The target was a DUF3802 domain-containing protein from Gammaproteobacteria, or possibly one domain of it. The site was a largely helical surface that mixed acidic, basic and nonpolar side chains, and the binder was a nanobody (VHH). All structures and binding effects described here were calculated, and none was measured.

Target sequence: MRQTSVADTLREYLSLLELLDDAYWESGTMEHKDMLYDILSILNQEVAEINKLKRDDHHYPYEVMTEGMRRIVPRLERLDEQREAVILRTQTLTDFRDIVSSVMAILEAQLNP

Starting nanobody: QVKLQESGGGLVQPGESLTLSCAVSVRIDDSMSLGWYRQAPGKQREMVASIRLAGRIIYLDSVKGRFTVSRDNTKNTVKLQMNSLKPEDTAIYYCNARVQIGSGRYAYWGQGTQVTVSS

Here is the predicted structure of the unmutated complex.
Amino acid sequence: MRQTSVADTLREYLSLLELLDDAYWESGTMEHKDMLYDILSILNQEVAEINKLKRDDHHYPYEVMTEGMRRIVPRLERLDEQREAVILRTQTLTDFRDIVSSVMAILEAQLNP
Amino acid sequence: QVKLQESGGGLVQPGESLTLSCAVSVRIDDSMSLGWYRQAPGKQREMVASIRLAGRIIYLDSVKGRFTVSRDNTKNTVKLQMNSLKPEDTAIYYCNARVQIGSGRYAYWGQGTQVTVSS
């Protein structure tokens, strides 16, 4: 399986962050907001580490940098199971499926190089 | 740190058009996501249209084909063209910017501009 570059990975992670920010603002319950915030926090930490890399190095293969991100998959799976209750807009749900699938593929590549 | 100021709201009849404009106090570039939200009385704020980091444009389903979002980086403005307006589009419309600063992403909001569609 071809490894995704740092640049492409960052693009996918930022897309996921933006989608989850939308869901957070639109969420009607504190339980859903807490779930989203936990995932947002993990993603923000990983993005911060990626942003420490030199711009010229963004073409290299991506490797997970934070412990939170190594353990994010169960959280993403739980969110995916509850997506229709947590994500209220239809377009956000469609985008969620596509983006989460891309992120899961990136993370699977880290486990099965 | 980022200031956003909306203009162009008003009262119109169903079927008419309005253009909303948002002045952004900092240079717009490809690191920003820019868009429009709206909030009607008694409802939660909802995303109407957004320009994402990859240039992808996302619309609320009920406005697709009627609304068009665009940005002009040289004028530091974001626009929302609203055609075929309906009473259900009545809301306060907010400009929104999402910016990466250091390790975080931040959302900035304008004060809003009222759009009222009535017969």

Numbering ran sequentially along each chain, with no antibody scheme applied. In the starting model, nanobody Arg52, Arg56, Arg98 and Arg105 formed salt bridges with target carboxylates, while framework residues Tyr37, Met47 and Trp109 met target Asp22, Arg89 and Trp25, respectively. All changes were made in the nanobody, and each mutant was compared with the parent sequence, meaning the best design up to that point.

The first mutant was S31W/L53I/Q100W/I101L. Ser31 (CDR1) and Ile101 (CDR3) had no stable contacts, Leu53 (CDR2) lay against target Leu14 and Glu18, and Gln100 (CDR3) grazed target Leu14, Val47 and Asn51. Computed binding went up, and this became the parent sequence. In a shifted pose, Trp31 covered target Ala7, Leu10, Arg11 and Leu14, and Trp100 covered Leu10, Leu14, Asn51, Arg55 and His58. Ile53 kept the old packing and added a backbone hydrogen bond to Glu18, while Leu101 stayed free. Nanobody Arg105 exchanged Glu18 for Asp21, and Tyr37 lost its bond to Asp22. Burial of the target's leucines plausibly helped, although no change was isolated.

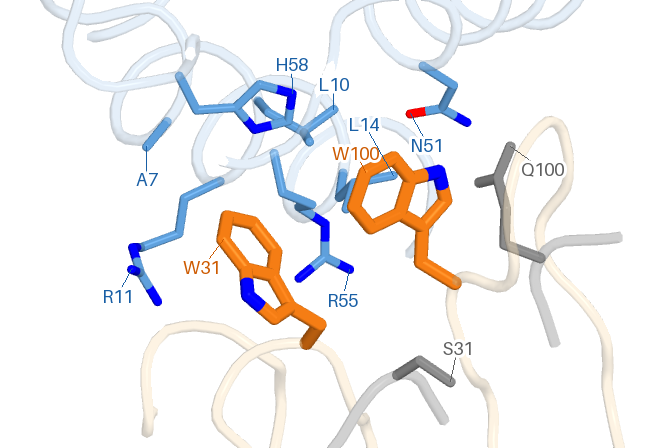
Q100W and S31W near target Leu10, Arg11, Leu14 and Asn51, with old side chains in gray, new ones in orange and target residues in blue. Each close-up shows one of several predicted models, with close polar atoms joined by dashes; a bond that most other predictions lack is treated as absent in the text.

S103D replaced a CDR3 serine that only brushed target Asn51. The prediction was essentially unchanged, and the parent sequence was kept. Asp103 found no lasting partner, which probably explained why its charge mattered little.

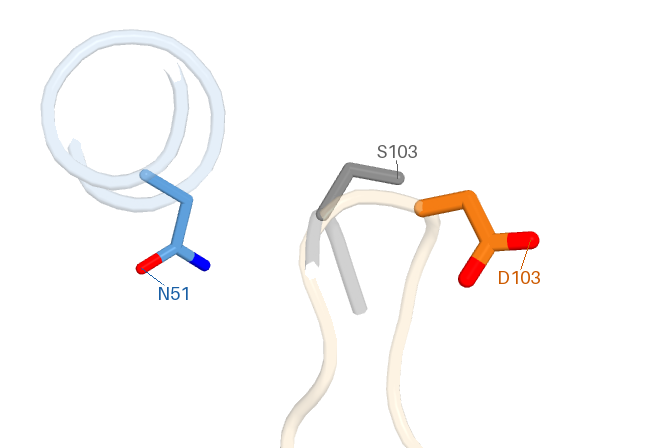
S103D beside target Asn51.

I53D/R56V altered CDR2, where Ile53 rested on target Leu14 and Glu18, and Arg56 formed salt bridges with target Asp95 and Asp98. The result was a large predicted loss, with no reliable model of the complex. A carboxylate beside Glu18, the removal of the salt bridges, or both could have been responsible.

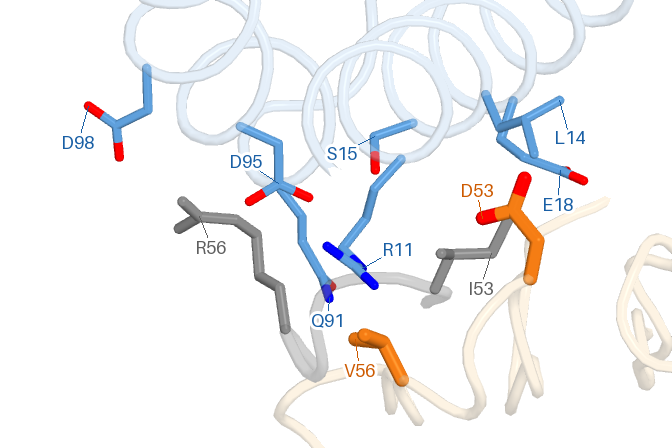
I53D and R56V with target Leu14, Glu18, Asp95 and Asp98.

I58V shortened a CDR2 side chain in marginal contact with target Arg89, Gln91 and Asp95. This mutant came out ahead in the prediction and was carried forward. Val58 settled against Gln91. Nanobody Met47 gained packing and a backbone hydrogen bond with target Arg89, and nanobody Asp61 bonded to target Thr90, although Arg52 lost a bond to the Glu18 backbone. The smaller side chain may have let this edge of the nanobody sit closer.

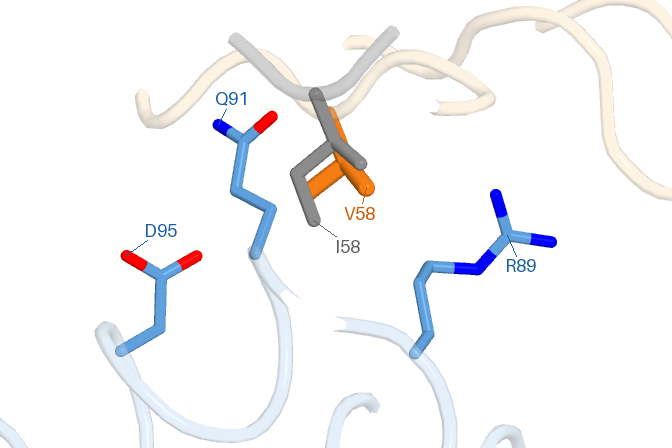
I58V near target Arg89, Gln91 and Asp95.

In W31D/A54R, the residues replaced were Trp31, which lay on target Leu10 and Leu14, and CDR2 Ala54, which touched target Arg11. Computed binding went down sharply, and the nanobody could not be placed with confidence. The pair traded nonpolar contacts for charges near Arg11, but the contacts did not show why it failed in this background.

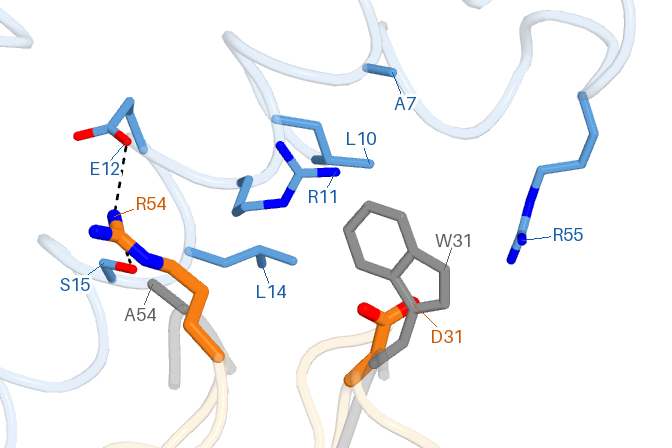
W31D and A54R among target Leu10, Arg11, Glu12 and Leu14.

R52V removed a CDR2 arginine that lay along target Glu18 and paired with target Asp22. It came out far behind in the prediction, without a trustworthy binding mode. Losing the salt bridge may have contributed, as may placing a branched, nonpolar group beside these carboxylates.

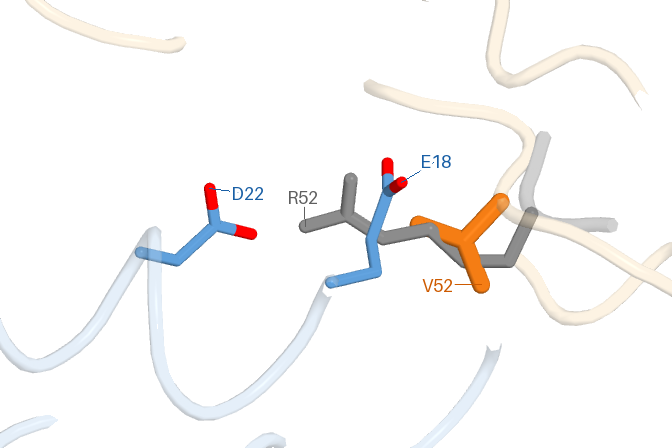
R52V next to target Glu18 and Asp22.

D29S/R52S/A54R combined a change at CDR1 Asp29, which had no stable contact, with changes at Arg52 (on target Glu18 and Asp22) and Ala54 (on target Arg11). A predicted gain made this the new parent sequence. Arg54 formed a salt bridge with target Glu12 and lay against Ser15 and Ile99, while Ser52 merely skimmed Glu18 and Ser29 remained free. Nanobody Ser33 gained packing with Glu18 and Trp100 with Asp21, whereas Arg56 lost Asp98 and Ile99 but bonded to the Gln91 backbone. The salt bridge from position 52 was thus dispensable here, perhaps because Arg54 supplied another anchor.

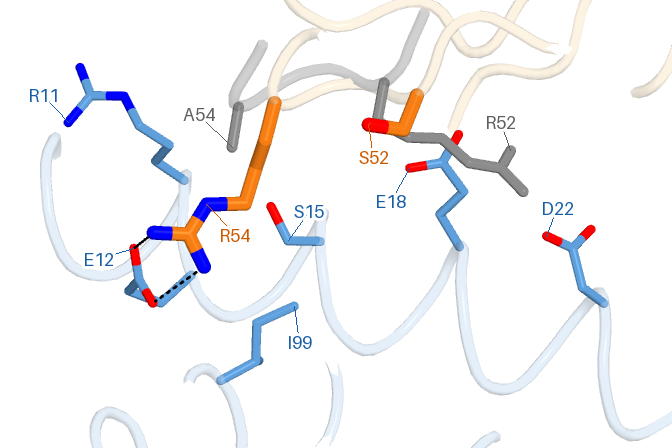
A54R and R52S with target Glu12, Ser15, Glu18, Asp22 and Ile99.

I57L/G102L changed CDR2 Ile57, which had no persistent partner, and CDR3 Gly102, which was in slight contact with target Ala48 and Asn51. Computed binding went up, and both changes were retained. Leu102 packed against target Asn51 and Lys52, Leu57 just reached Gln91, and Arg56 lost its bond to the Gln91 backbone. The added surface at position 102 was the likelier contributor, since a lysine's methylene groups can support a leucine, but it was not tested alone.

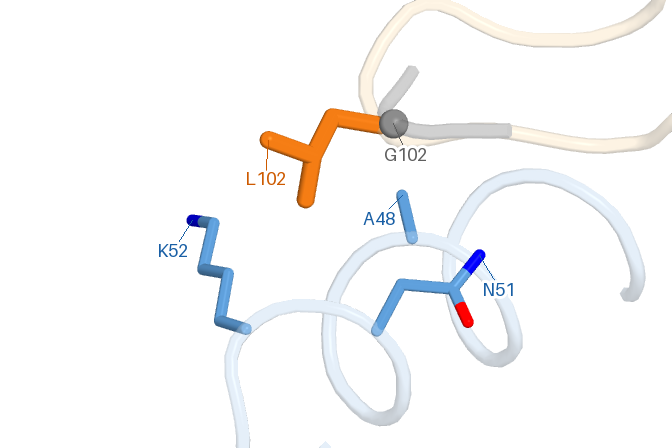
G102L near target Ala48, Asn51 and Lys52.

L101T/L102P/G104Q reworked CDR3. Leu101 lightly touched target Ala48 and Asn51, Leu102 sat on Asn51 and Lys52, and Gly104 had no steady contact. The predicted loss was large, and no dependable pose emerged. Adding a proline and removing a glycine both restrict the backbone, so the loop may have been distorted as well as deprived of its leucine packing.

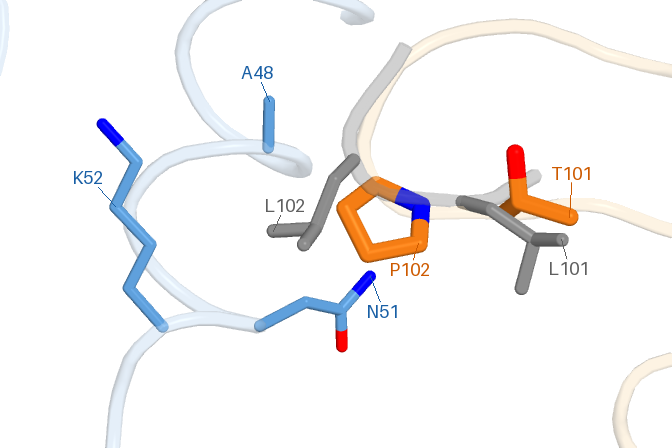
L102P and L101T facing target Ala48, Asn51 and Lys52.

S33I/S52T/I53D involved residues gathered around target Glu18: CDR1 Ser33 hydrogen-bonded to it, Ser52 grazed it, and Ile53 contacted both it and Leu14. This mutant fell far behind in the prediction, with its placement uncertain. Loss of the Ser33 hydroxyl and repulsion between Asp53 and Glu18 were both plausible causes.

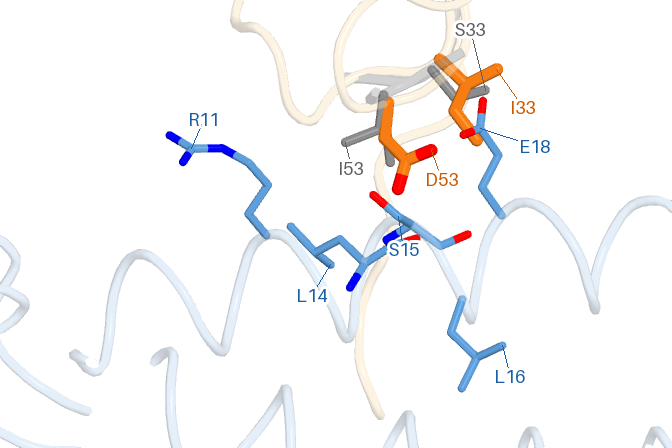
I53D and S33I near target Leu14, Ser15 and Glu18, with the mutant laid onto the pose of the parent sequence.

W31Y/S52H/R56F/R105Y put aromatic rings in place of Trp31 (on target Leu10, Arg11 and Leu14), Ser52 (near Glu18), Arg56 (on Thr92 and Asp95) and CDR3 Arg105 (on Asp21). Computed binding dropped steeply, leaving no credible complex. Neutral rings could not reproduce the salt bridges to Asp95 and Asp21, a likely cost, though the individual effects were unresolved.

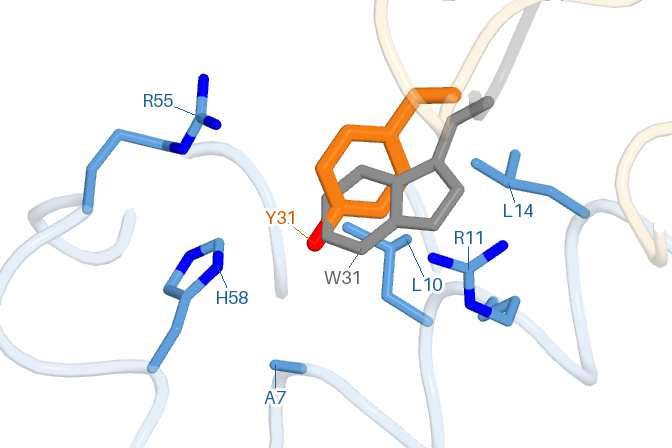
W31Y with target Leu10, Arg11 and Leu14.

R27K/S52L/I53V changed CDR1 Arg27, which had no stable target contact, together with Ser52 at the edge of target Glu18 and Ile53 on Leu14 and Glu18. A large predicted loss followed, and the pose was unresolved. Leu52 may have crowded Glu18, and the shorter Val53 may have covered Leu14 less well.

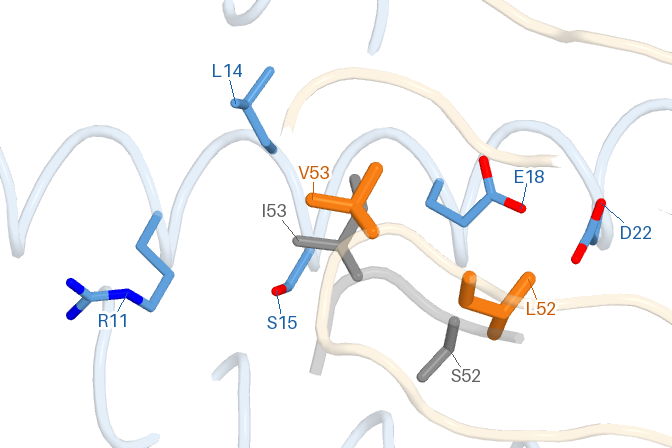
I53V and S52L near target Leu14, Glu18 and Asp22.

R54Y/Y59N replaced Arg54, which paired with target Glu12 and lay on Ser15, Asp95 and Ile99, and CDR2 Tyr59, whose contact with target Gln91 was a backbone hydrogen bond. The mutant came out well behind, with no convincing predicted arrangement. Tyrosine could not supply the charge that complemented Glu12, and removing the Tyr59 ring may also have unsettled the nanobody.

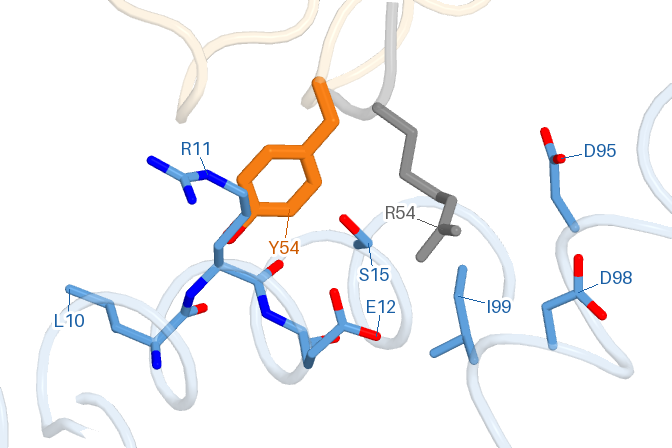
R54Y near target Glu12, Ser15, Asp95 and Ile99, with the mutant superimposed on the pose of the parent sequence.

V58S/L101T introduced hydroxyl groups at Val58, which rested on target Gln91, and Leu101, which brushed Ala48 and Asn51. Computed binding went down by a wide margin, and docking was ambiguous. Serine probably offered Gln91 less packing, but L101T had now appeared in two failed mutants and could equally have been the cause.

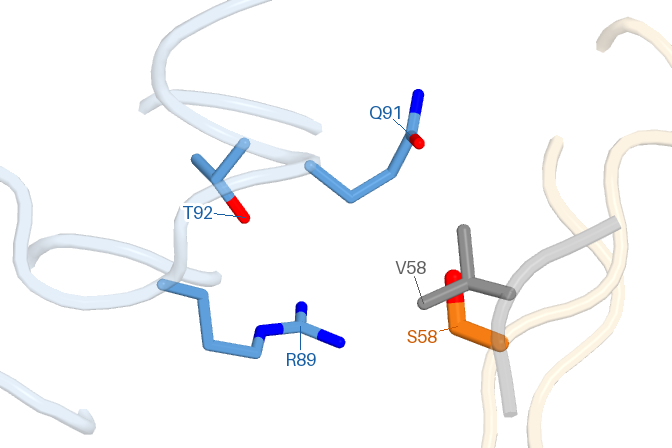
V58S beside target Arg89, Gln91 and Thr92.

S52A/I53E/R54P/L57I spanned CDR2. Ser52 and Leu57 made glancing contacts with target Glu18 and Gln91, respectively, Ile53 lay on Leu14 and Glu18, and Arg54 paired with Glu12. The prediction showed a large loss and no well-defined complex. An acid beside Glu18, a missing salt bridge and a proline in the loop each offered an explanation.

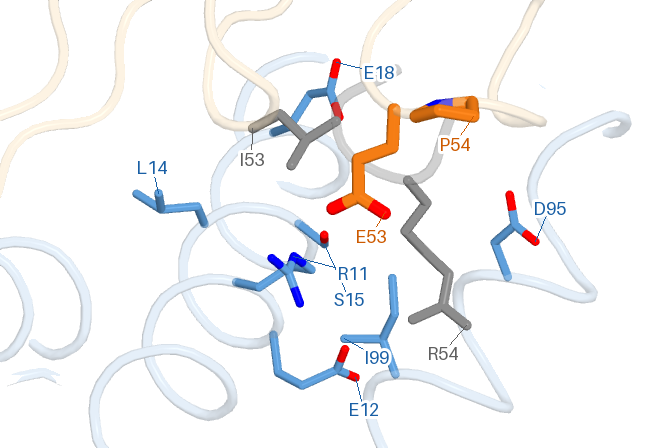
R54P and I53E near target Glu12, Leu14 and Glu18, with the mutant overlaid on the pose of the parent sequence.

G104N added a side chain to a CDR3 position with no lasting target contact. It came out far behind in the prediction and lacked a reliable pose. The contacts did not explain this; the loop may have needed glycine's flexibility or small size.

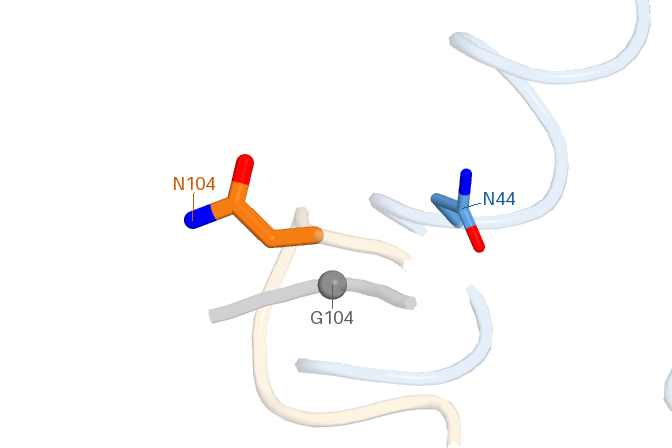
G104N with target Asn44.

S52M/R56V/G104F placed nonpolar residues at Ser52, beside target Glu18, at Arg56, on Thr92 and Asp95, and at the non-contacting Gly104. Computed binding fell heavily, and the model gave no secure placement. The loss of Gly104 might have sufficed, given the preceding mutant, and the Asp95 salt bridge was also removed.

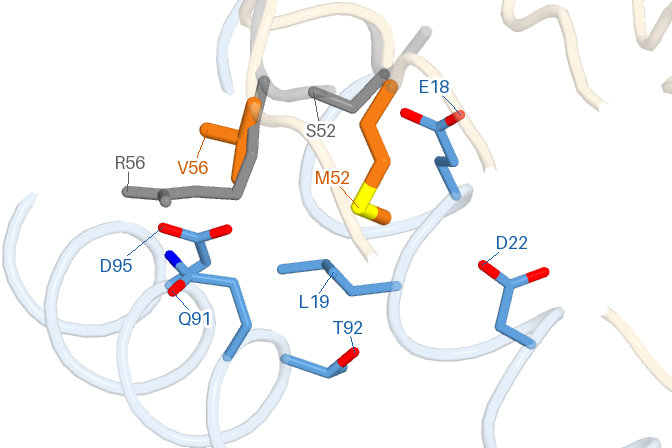
R56V and S52M near target Glu18, Asp22, Thr92 and Asp95.

I53M/R98K exchanged Ile53, on target Leu14 and Glu18, and CDR3 Arg98, which bridged target Asp21 and Asp22 while lying close to the like-charged Arg89. The predicted loss was large, with the binding mode left uncertain. Although both changes preserved chemical class, shape may have mattered: lysine spans two carboxylates less readily than arginine, and methionine is more flexible than isoleucine.

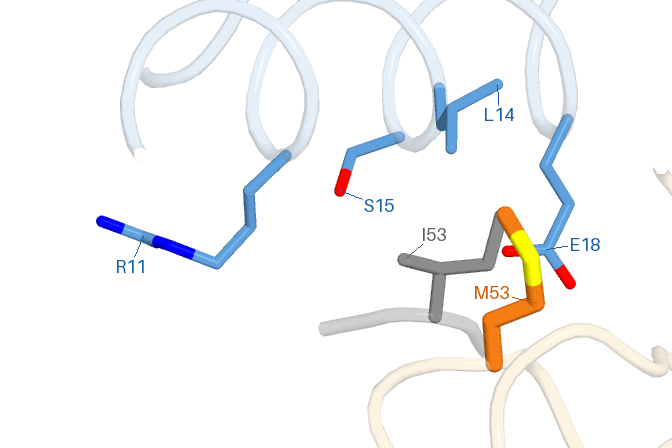
I53M with target Arg11, Leu14, Ser15 and Glu18.

W31D, on its own, replaced the tryptophan lying over target Leu10, Arg11 and Leu14. Computed binding went up, and the mutant became the parent sequence. Asp31 formed a salt bridge with Arg11 and still touched Leu14. Nanobody Ile53 gained a backbone hydrogen bond to Arg11, while Trp100 lost a hydrogen bond to target Asn44. Charge pairing apparently outweighed the lost aromatic packing. Asp31 and Arg54 had failed together earlier, so their value seemed to depend on the background, possibly on Ser52 having replaced arginine.

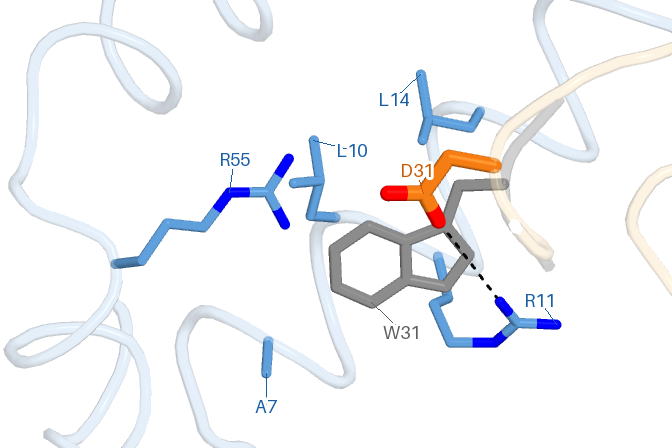
W31D near target Leu10, Arg11 and Leu14.

This mutant was the best design overall. It came out far ahead of the starting nanobody in the prediction, with a confidently modelled interface, and carried D29S/S31D/R52S/L53I/A54R/I57L/I58V/Q100W/I101L/G102L.

Final nanobody: QVKLQESGGGLVQPGESLTLSCAVSVRISDDMSLGWYRQAPGKQREMVASISIRGRLVYLDSVKGRFTVSRDNTKNTVKLQMNSLKPEDTAIYYCNARVWLLSGRYAYWGQGTQVTVSS

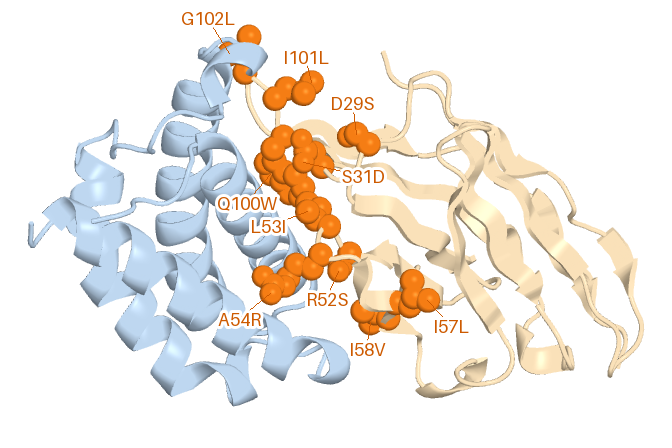
The whole final complex, with the target in pale blue, the nanobody in pale orange and side chains that differ from the start as orange spheres.

For this target, the predictions favored complementary charges around a patch of nonpolar packing. Nanobody arginines at 54, 56, 98 and 105 met target Glu12, Asp95, Asp21/Asp22 and Asp21, respectively, and an aspartate at 31 met target Arg11. The packing came from Ile53 on target Leu14 and Glu18, Trp100 on Leu14, Leu17, Glu18 and Asp21, Leu102 on Asn51 and Lys52, and a compact Val58 on Gln91. Small, polar serines at 33 and 52 suited the surroundings of Glu18, while nanobody Tyr37 and Met47 engaged target Arg89.

The predictions disfavored acids at 53, prolines at 54 or 102, threonine at 101, larger residues in place of Ser52, and replacement of the arginines retained in the final interface, although these were tested only in combination with other changes. The most direct warnings, from single changes, were against valine at 52 and against replacing Gly104, even though that glycine made no steady contact with the target.